Shaping a nanobody against a methionine sulfoxide reductase

The target is a peptide-methionine (R)-S-oxide reductase from Bacteroidota, or possibly one domain of it: MIKSNDMSKKTTEEWKKILNNEEYKVLIEKGTEHPHTGKYNMHFENGVYNCNGCKTPLFNSNQKFKSDCGWPSFDECIEGAIRYVDDYSLSRYRIEIICANCKGHLGHIFDDGPTETGKRYCVNSVSIDFKKKS

The starting binder is a 115-residue nanobody: QVQLVESGGGLVQAGGSLRLSCAASGFTSPIYKMWWYRQAPGKEREWVAAIRLRSGRTEYADSVKGRFTISRDNAKNTVYLQMNSLKPEDTAVYYCYVVADRSYWGQGTQVTVSA

Co-folded model of the target and the binder:
């Protein structure tokens, strides 16, 4: 059985071959891109946003909404694609969102969203990769 | 006080069925969605099923699709997981989950499927 190629089991060196420095800093080291700087912050095009680490689909474009927070914002995700992790790192509680497949850091979820879901998935642009719907 | 309480777990032979319940109480705002997750010994917790409580729309993990059915009773703030055609690999602690102001997990209910 060839099941040893789980993307979540890559070494530091393997990740650095796939990710540039900024991507590694965010996806692996759980950094946050500066607000208003990400290429997907004000990006609204029909398609799918994949995990930049493992290419698993994470969000559909119809889940994205405009937000003044400075990061790409979604009101829901593709089911099963996101894992939710308690995060106390800034001396306050937040819920970290990570790719369920490769465990790459995506950002955080908040309950201040403006739509029916009440949720705001606040996502780093460097953590995702957009694929246009044909 | 916010509370999620699972029930209905147990020991069952392969090919059998179980029905799990998750009763929610103490939430001050309407719950948008409820999830079932499971965790087998030595494995990561994995998503199983989800239901949007207003619409009743359901989604399932591929490993359970066609065998498990999630449903709801909004008057009781309860969701159910009907598990049919159970396999030994379904053996796990099953948790219900809600994201509101924070993550809320139930205590879990053990499901054991013997060969």
């Amino acid at each position: 059985m060839i099941k040893s190629n789980d993307m979540s089991k890559k070494t530091t060196e393997e990740w650095k071959k796939i990710l540039n420095n900024e991507e590694y800093k965010v996806l692996i080291e759980k950094g946050t891109e500066h607000p208003h700087t990400g290429k997907y912050n004000m990006h609204f095009e029909n398609g799918v946003y994949n995990c930049n680490g493992c290419k698993t689909p994470l969000f559909n474009s119809n889940q994205k909404f405009k937000s003044d927070c400075g990061w790409p914002s979604f009101d829901e995700c593709i089911e099963g694609a996101i894992r939710y992790v308690d995060d106390y790192s800034l001396s306050r509680y937040r819920i970290e969102i990570i790719c369920a497949n490769c465990k790459g850091h995506l950002g955080h979820i908040f309950d201040d969203g403006p739509t029916e879901t009440g949720k705001r998935y606040c996502v780093n642009s460097v953590s995702i990769d957009f694929k246009k719907k044909s | 006080q916010v509370q999620l309480v699972e029930s209905g777990g147990g020991l069952v032979q392969a090919g059998g069925s179980l029905r799990l319940s998750c009763a929610a109480s103490g939430f001050t705002s309407p719950i948008y969605k409820m999830w079932w997750y499971r965790q087998a010994p030595g494995k990561e917790r994995e998503w199983v099923a989800a239901i949007r409580l207003r619409s009743g729309r359901t989604e399932y993990a591929d490993s359970v699709k066609g065998r498990f059915t999630i449903s709801r009773d909004n008057a009781k703030n309860t969701v159910y997981l009907q598990m049919n055609s159970l396999k030994p690999e379904d053996t796990a602690v099953y948790y219900c989950y809600v994201v509101a102001d924070r993550s809320y997990w139930g205590q879990g209910t053990q499901v054991t499927v013997s060969a």

The target site spans strands and loops, with acidic Glu76, Glu79, Asp111 and Glu116 and a nonpolar group of Tyr84, Ile95 and Ile109. Binder Lys33, Arg52 and Arg54 initially pair with the glutamates, while the binder's CDR3 loop makes backbone hydrogen bonds to target Tyr93 and Lys119. Numbering is sequential along each chain and follows no antibody scheme. All structures and outcomes here are computed, not measured. Each step alters the incumbent, the best design so far.

Step 1 swaps arginine 54 to lysine, valine 99 to glycine and alanine 100 to tyrosine: a much worse binder, by prediction. No reliable complex emerges. Arg54 had paired with target Glu116, and the other two had bonded through their backbones to target Lys119, an arrangement that flexible glycine may loosen.

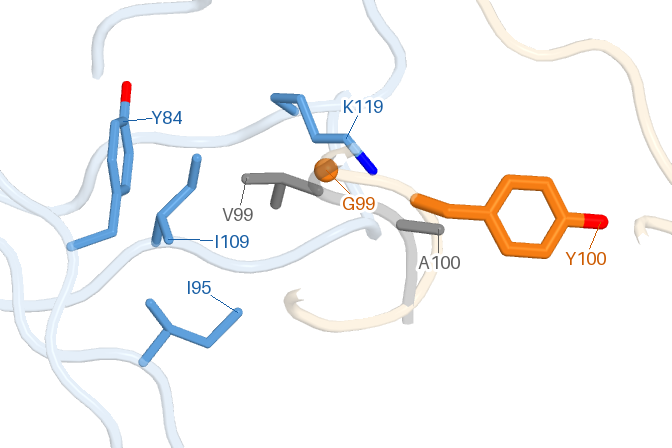
Valine 99 to glycine and alanine 100 to tyrosine, overlaid on the incumbent's pose near target Ile109 and Lys119, with old side chains gray, new ones orange and target residues blue. Only one of the repeated predictions is pictured each time, with dashes for its possible hydrogen bonds; the description keeps to bonds found in a majority of the models.

In step 2, swapping tyrosine 32 to asparagine, valine 99 to isoleucine and aspartate 101 to leucine is predicted to strengthen binding. Ile99 nestles against target Tyr84, Ile95, Ile109 and Lys119. Leu101 gains packing and a backbone hydrogen bond with target Asp111, perhaps because like charges no longer repel. Asn32 gives up a bond to target Glu76, while binder Arg52 and Ser55 engage target Glu116. All three swaps carry forward, with their separate contributions unknown.

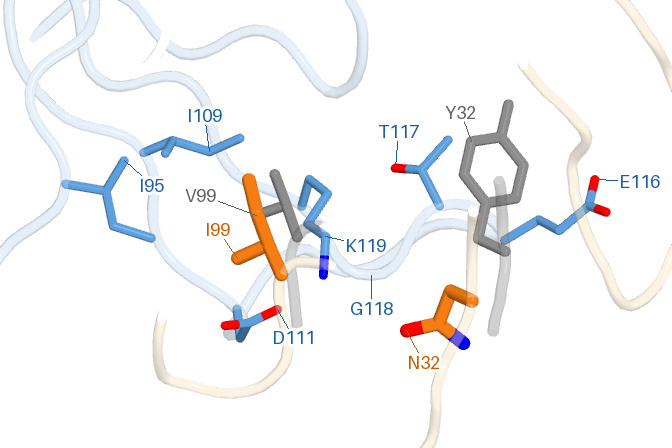
Valine 99 to isoleucine and tyrosine 32 to asparagine, with target Ile95, Ile109 and Thr117.

Under step 3's swaps, serine 55 to alanine, tyrosine 97 to methionine and serine 103 to alanine, interaction is expected to be strongly disfavoured. Positions 97 and 103 keep their contacts, but Ala55, lacking a hydroxyl, no longer holds target Glu116, a plausible cause.

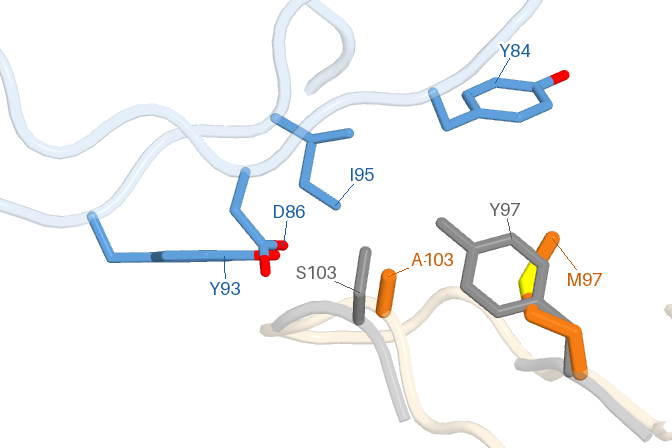
Serine 103 to alanine and tyrosine 97 to methionine, with target Tyr84 and Tyr93.

Step 4 takes serine 55 to arginine and serine 103 to valine: a far poorer binder, as modelled. The serines had hydrogen-bonded to target Glu116 and Tyr93. Larger side chains may not fit, though the variant's placement is too uncertain to tell.

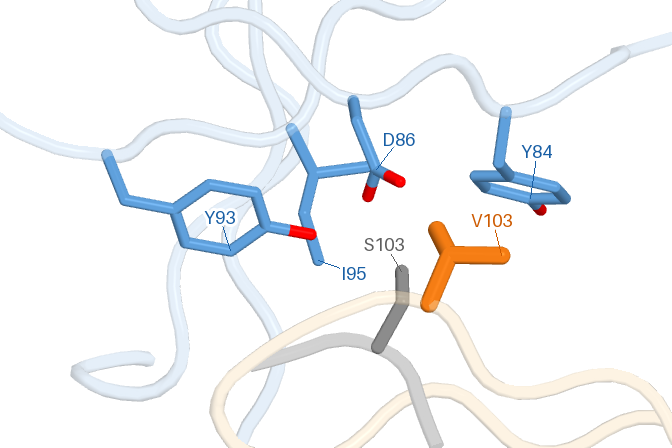
Serine 103 to valine, with target Asp86 and Tyr93.

In step 5, changing arginine 52 to tyrosine and leucine 101 to aspartate is predicted to weaken binding. Neutral Tyr52 offers a hydrogen bond to target Glu76 in place of salt bridges to Glu76 and Glu116. Binder Asp101 only grazes target Asp111, and binder Ser55 loses its bonds.

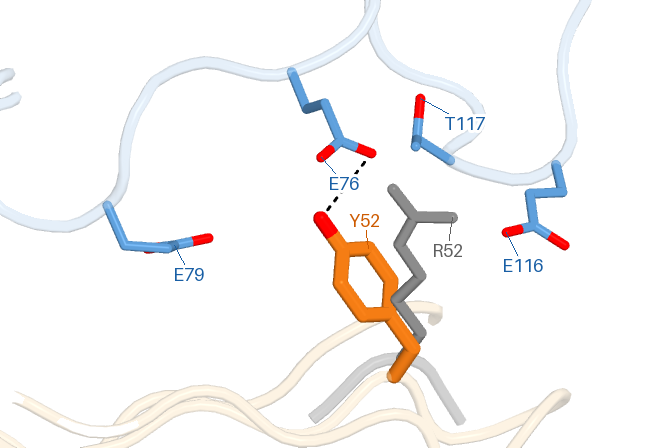
Arginine 52 to tyrosine, with target Glu76 and Glu116.

With tyrosine 97 to phenylalanine and isoleucine 99 to valine in step 6, the computed interaction is heavily disfavoured. Phe97 still meets target Tyr84, but the shorter Val99 reaches neither that ring nor target Ile95. Binder Ser55 also releases target Glu116, and a new bond from binder Ser103 to target Asp86 apparently cannot compensate.

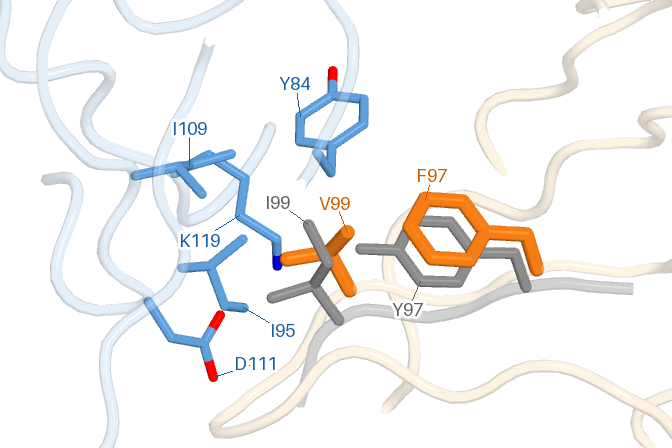
Isoleucine 99 to valine and tyrosine 97 to phenylalanine, with target Tyr84 and Ile95.

Step 7 swaps lysine 33 to glutamine, arginine 54 to lysine and isoleucine 99 to glutamine: a much weaker predicted binder. No dependable pose is found. The likely costs are losing the charge that paired with target Glu76 and Glu79, and putting a polar amide where Ile99 met nonpolar surface.

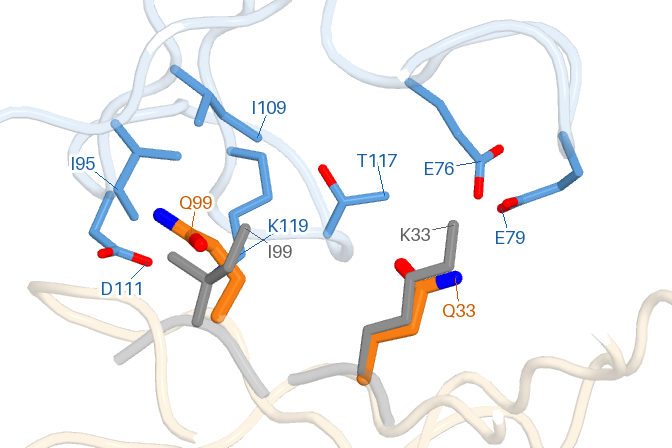
Isoleucine 99 to glutamine and lysine 33 to glutamine, overlaid on the incumbent's pose near target Glu79 and Ile109.

In step 8, swapping asparagine 32 to arginine and tyrosine 97 to histidine is predicted to weaken binding sharply. Arg32 gains a bond to the backbone of target Glu116, and His97 still touches target Tyr84. However, binder Ser55 loses its bonds to Glu116 and binder Arg52 its packing there, suggesting that the long newcomer disturbs them.

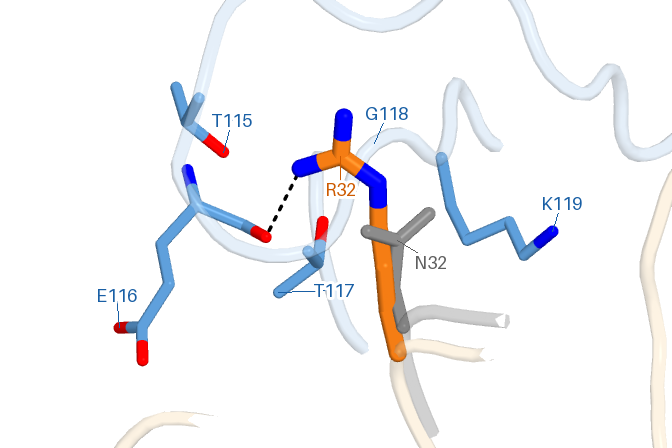
Asparagine 32 to arginine, with target Glu116, Thr117 and Gly118.

Under step 9's swaps, lysine 33 to arginine and leucine 101 to glycine, interaction is expected to suffer greatly. Arg33 keeps the salt bridges and Gly101 the backbone bond, but leucine's packing against target Asp111 disappears. Binder Asn32 and Arg52 also part from target Thr117 and Glu116, respectively. Preserving charge need not preserve the surrounding fit.

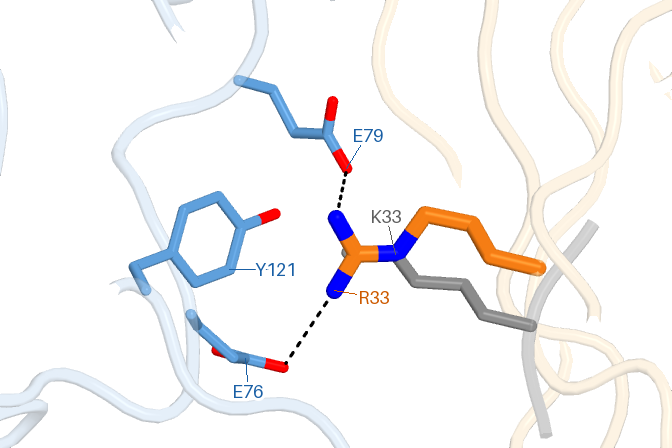
Lysine 33 to arginine, with target Glu76 and Glu79.

Step 10 takes alanine 50 to glutamine, tyrosine 97 to arginine and arginine 102 to aspartate: a far worse binder, by computation. Tyr97 had rested on target Tyr84, and Arg102 had engaged target Tyr88 and Tyr93. These contacts may be disrupted, but there is no trustworthy structure to check.

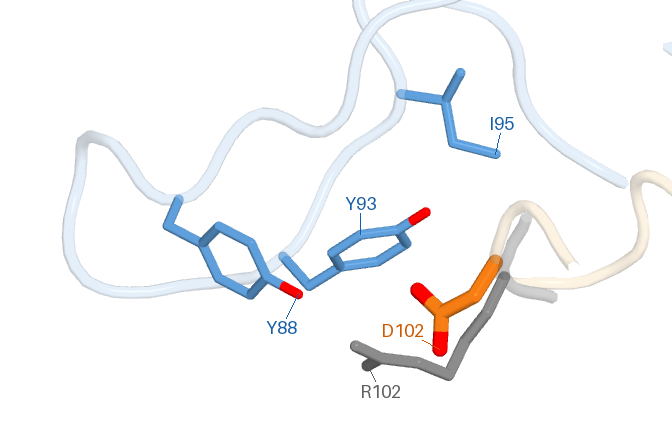
Arginine 102 to aspartate, overlaid on the incumbent's pose near target Tyr88 and Tyr93.

In step 11, changing arginine 52 to tyrosine and leucine 101 to glutamine is predicted to weaken binding greatly. As in step 5, Tyr52 forfeits the salt bridges and position 101 loses its grip on target Asp111. The steeper decline points to glutamine, the only difference, possibly because binder Arg102 now also loses its bond to target Tyr88.

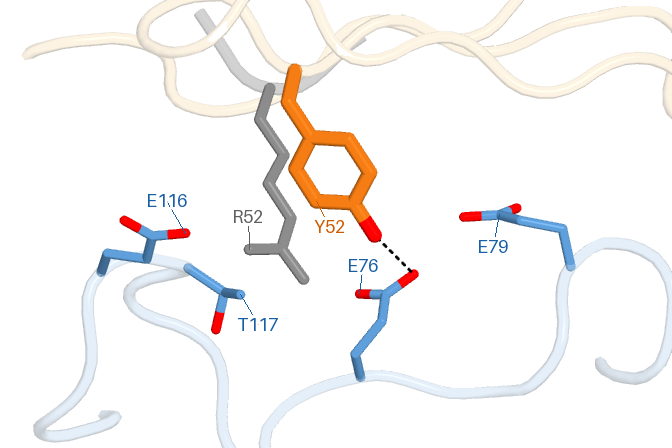
Arginine 52 to tyrosine, with target Glu76, Glu116 and Thr117.

With arginine 54 to leucine and glutamate 59 to lysine in step 12, the modelled interaction is favoured. Leu54 lies against target Glu116 and Lys59 against target Glu79, as their predecessors did, while binder Arg52 adds contact with target Thr117. Lysine plausibly relieves repulsion from Glu79, although no new salt bridge appears and neither swap is tested alone. Both join the incumbent.

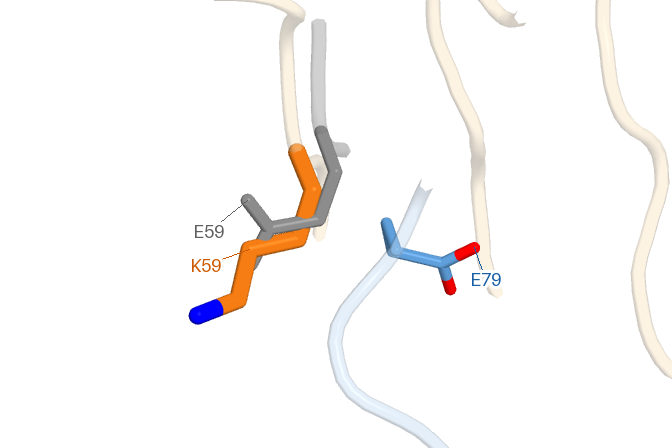
Glutamate 59 to lysine, with target Glu79.

Step 13 swaps leucine 54 to tyrosine, lysine 59 to valine and alanine 100 to serine: a much poorer binder, by prediction. The variant cannot be placed reliably. Tyrosine may crowd target Glu116, and valine removes a positive charge beside target Glu79.

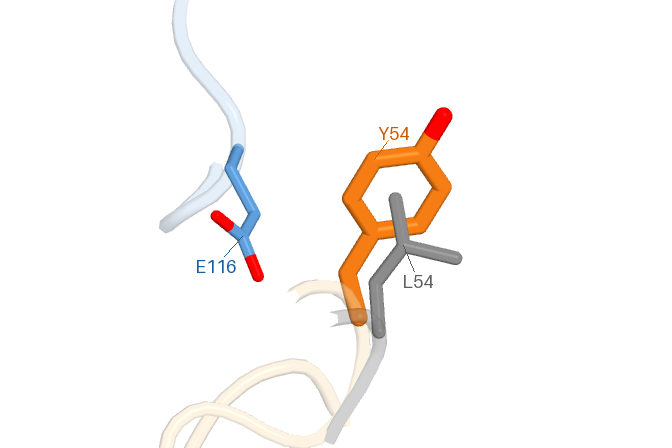
Leucine 54 to tyrosine, overlaid on the incumbent's pose near target Glu116.

In step 14, swapping asparagine 32 and lysine 33 both to aspartate is predicted to weaken binding severely. No convincing complex results. Repulsion is a likely reason, since two acids now sit where the binder had paired with target Glu76 and Glu79.

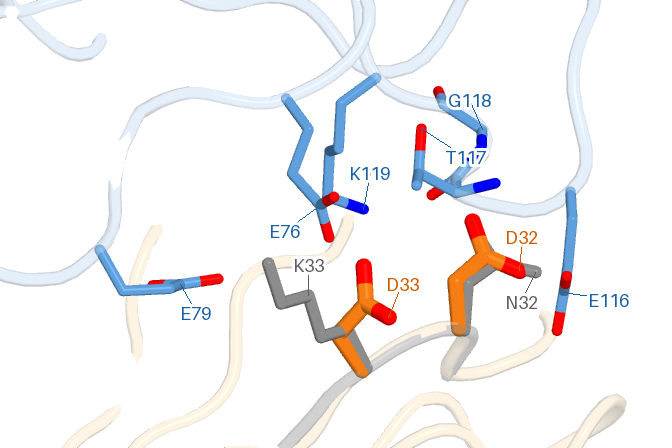
Asparagine 32 and lysine 33 to aspartate, overlaid on the incumbent's pose near target Glu76 and Glu79.

Under step 15's swaps, leucine 54 to arginine, leucine 101 to aspartate and serine 103 to glycine, interaction is expected to be strongly disfavoured. Gly103 retains its backbone bond, but neither Arg54 nor Arg52 holds target Glu116. Binder Asp101 loses contact with target Asp111, again consistent with repulsion.

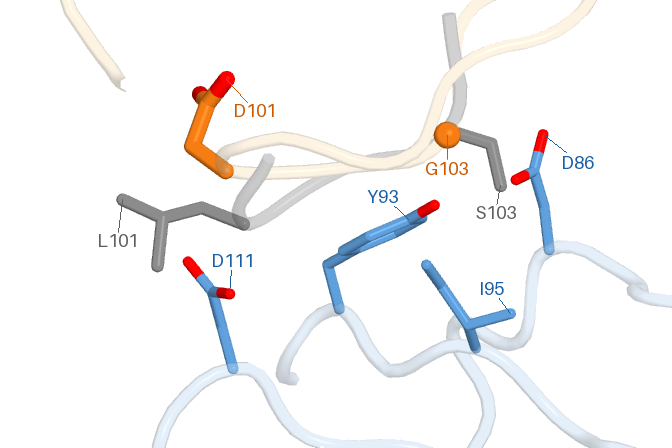
Serine 103 to glycine and leucine 101 to aspartate, with target Tyr93 and Asp111.

Step 16 takes tryptophan 35 to tyrosine, isoleucine 99 to valine and leucine 101 to glycine: a far weaker binder, as modelled. Its pose is uncertain. All three side chains shrink, which may cost Trp35's hydrogen bond to target Glu79 and some of CDR3's packing.

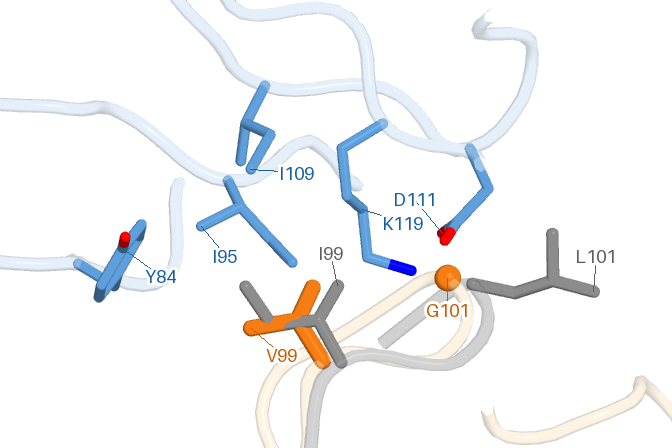
Isoleucine 99 to valine and leucine 101 to glycine, overlaid on the incumbent's pose near target Ile95 and Asp111.

The best design is that of step 12, carrying Asn32, Leu54, Lys59, Ile99 and Leu101. It has a confidently modelled interface and is predicted to bind far better than the start: QVQLVESGGGLVQAGGSLRLSCAASGFTSPINKMWWYRQAPGKEREWVAAIRLLSGRTKYADSVKGRFTISRDNAKNTVYLQMNSLKPEDTAVYYCYVIALRSYWGQGTQVTVSA

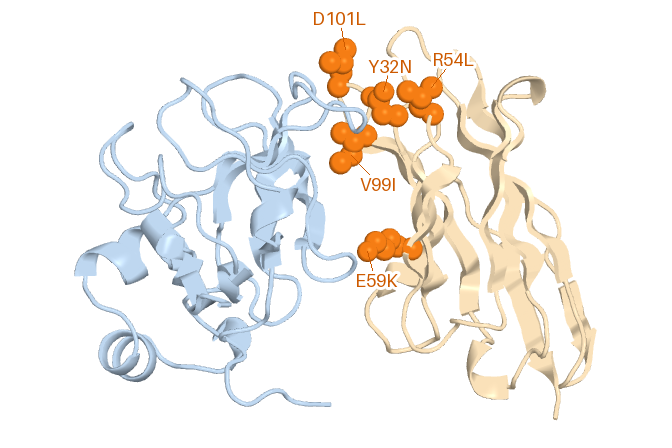
The final complex, with the target pale blue, the binder pale orange and side chains that differ from the start as orange spheres.

The predictions favour positive side chains facing the target's glutamates: binder Lys33 at Glu76 and Glu79, Arg52 at Glu76 and Glu116, and Lys59 beside Glu79. Binder Trp35 and the small hydroxyl-bearing Ser55 add hydrogen bonds, while position 54 need not be charged. In the framework, Glu44 pairs with target Arg83 and Lys103, and Trp47 covers target Glu79 and Gly80, though neither is varied.

In CDR3, the predictions favour tyrosine at 97 against target Tyr84, isoleucine at 99 filling the nonpolar patch, leucine at 101 against target Asp111, and arginine at 102 by target Tyr88 and Tyr93. They argue against acids facing acids, smaller or polar side chains at 99 and 101, and changes that pull binder Arg52 or Ser55 off target Glu116. Because the swaps come in groups, these preferences for single positions remain inferences.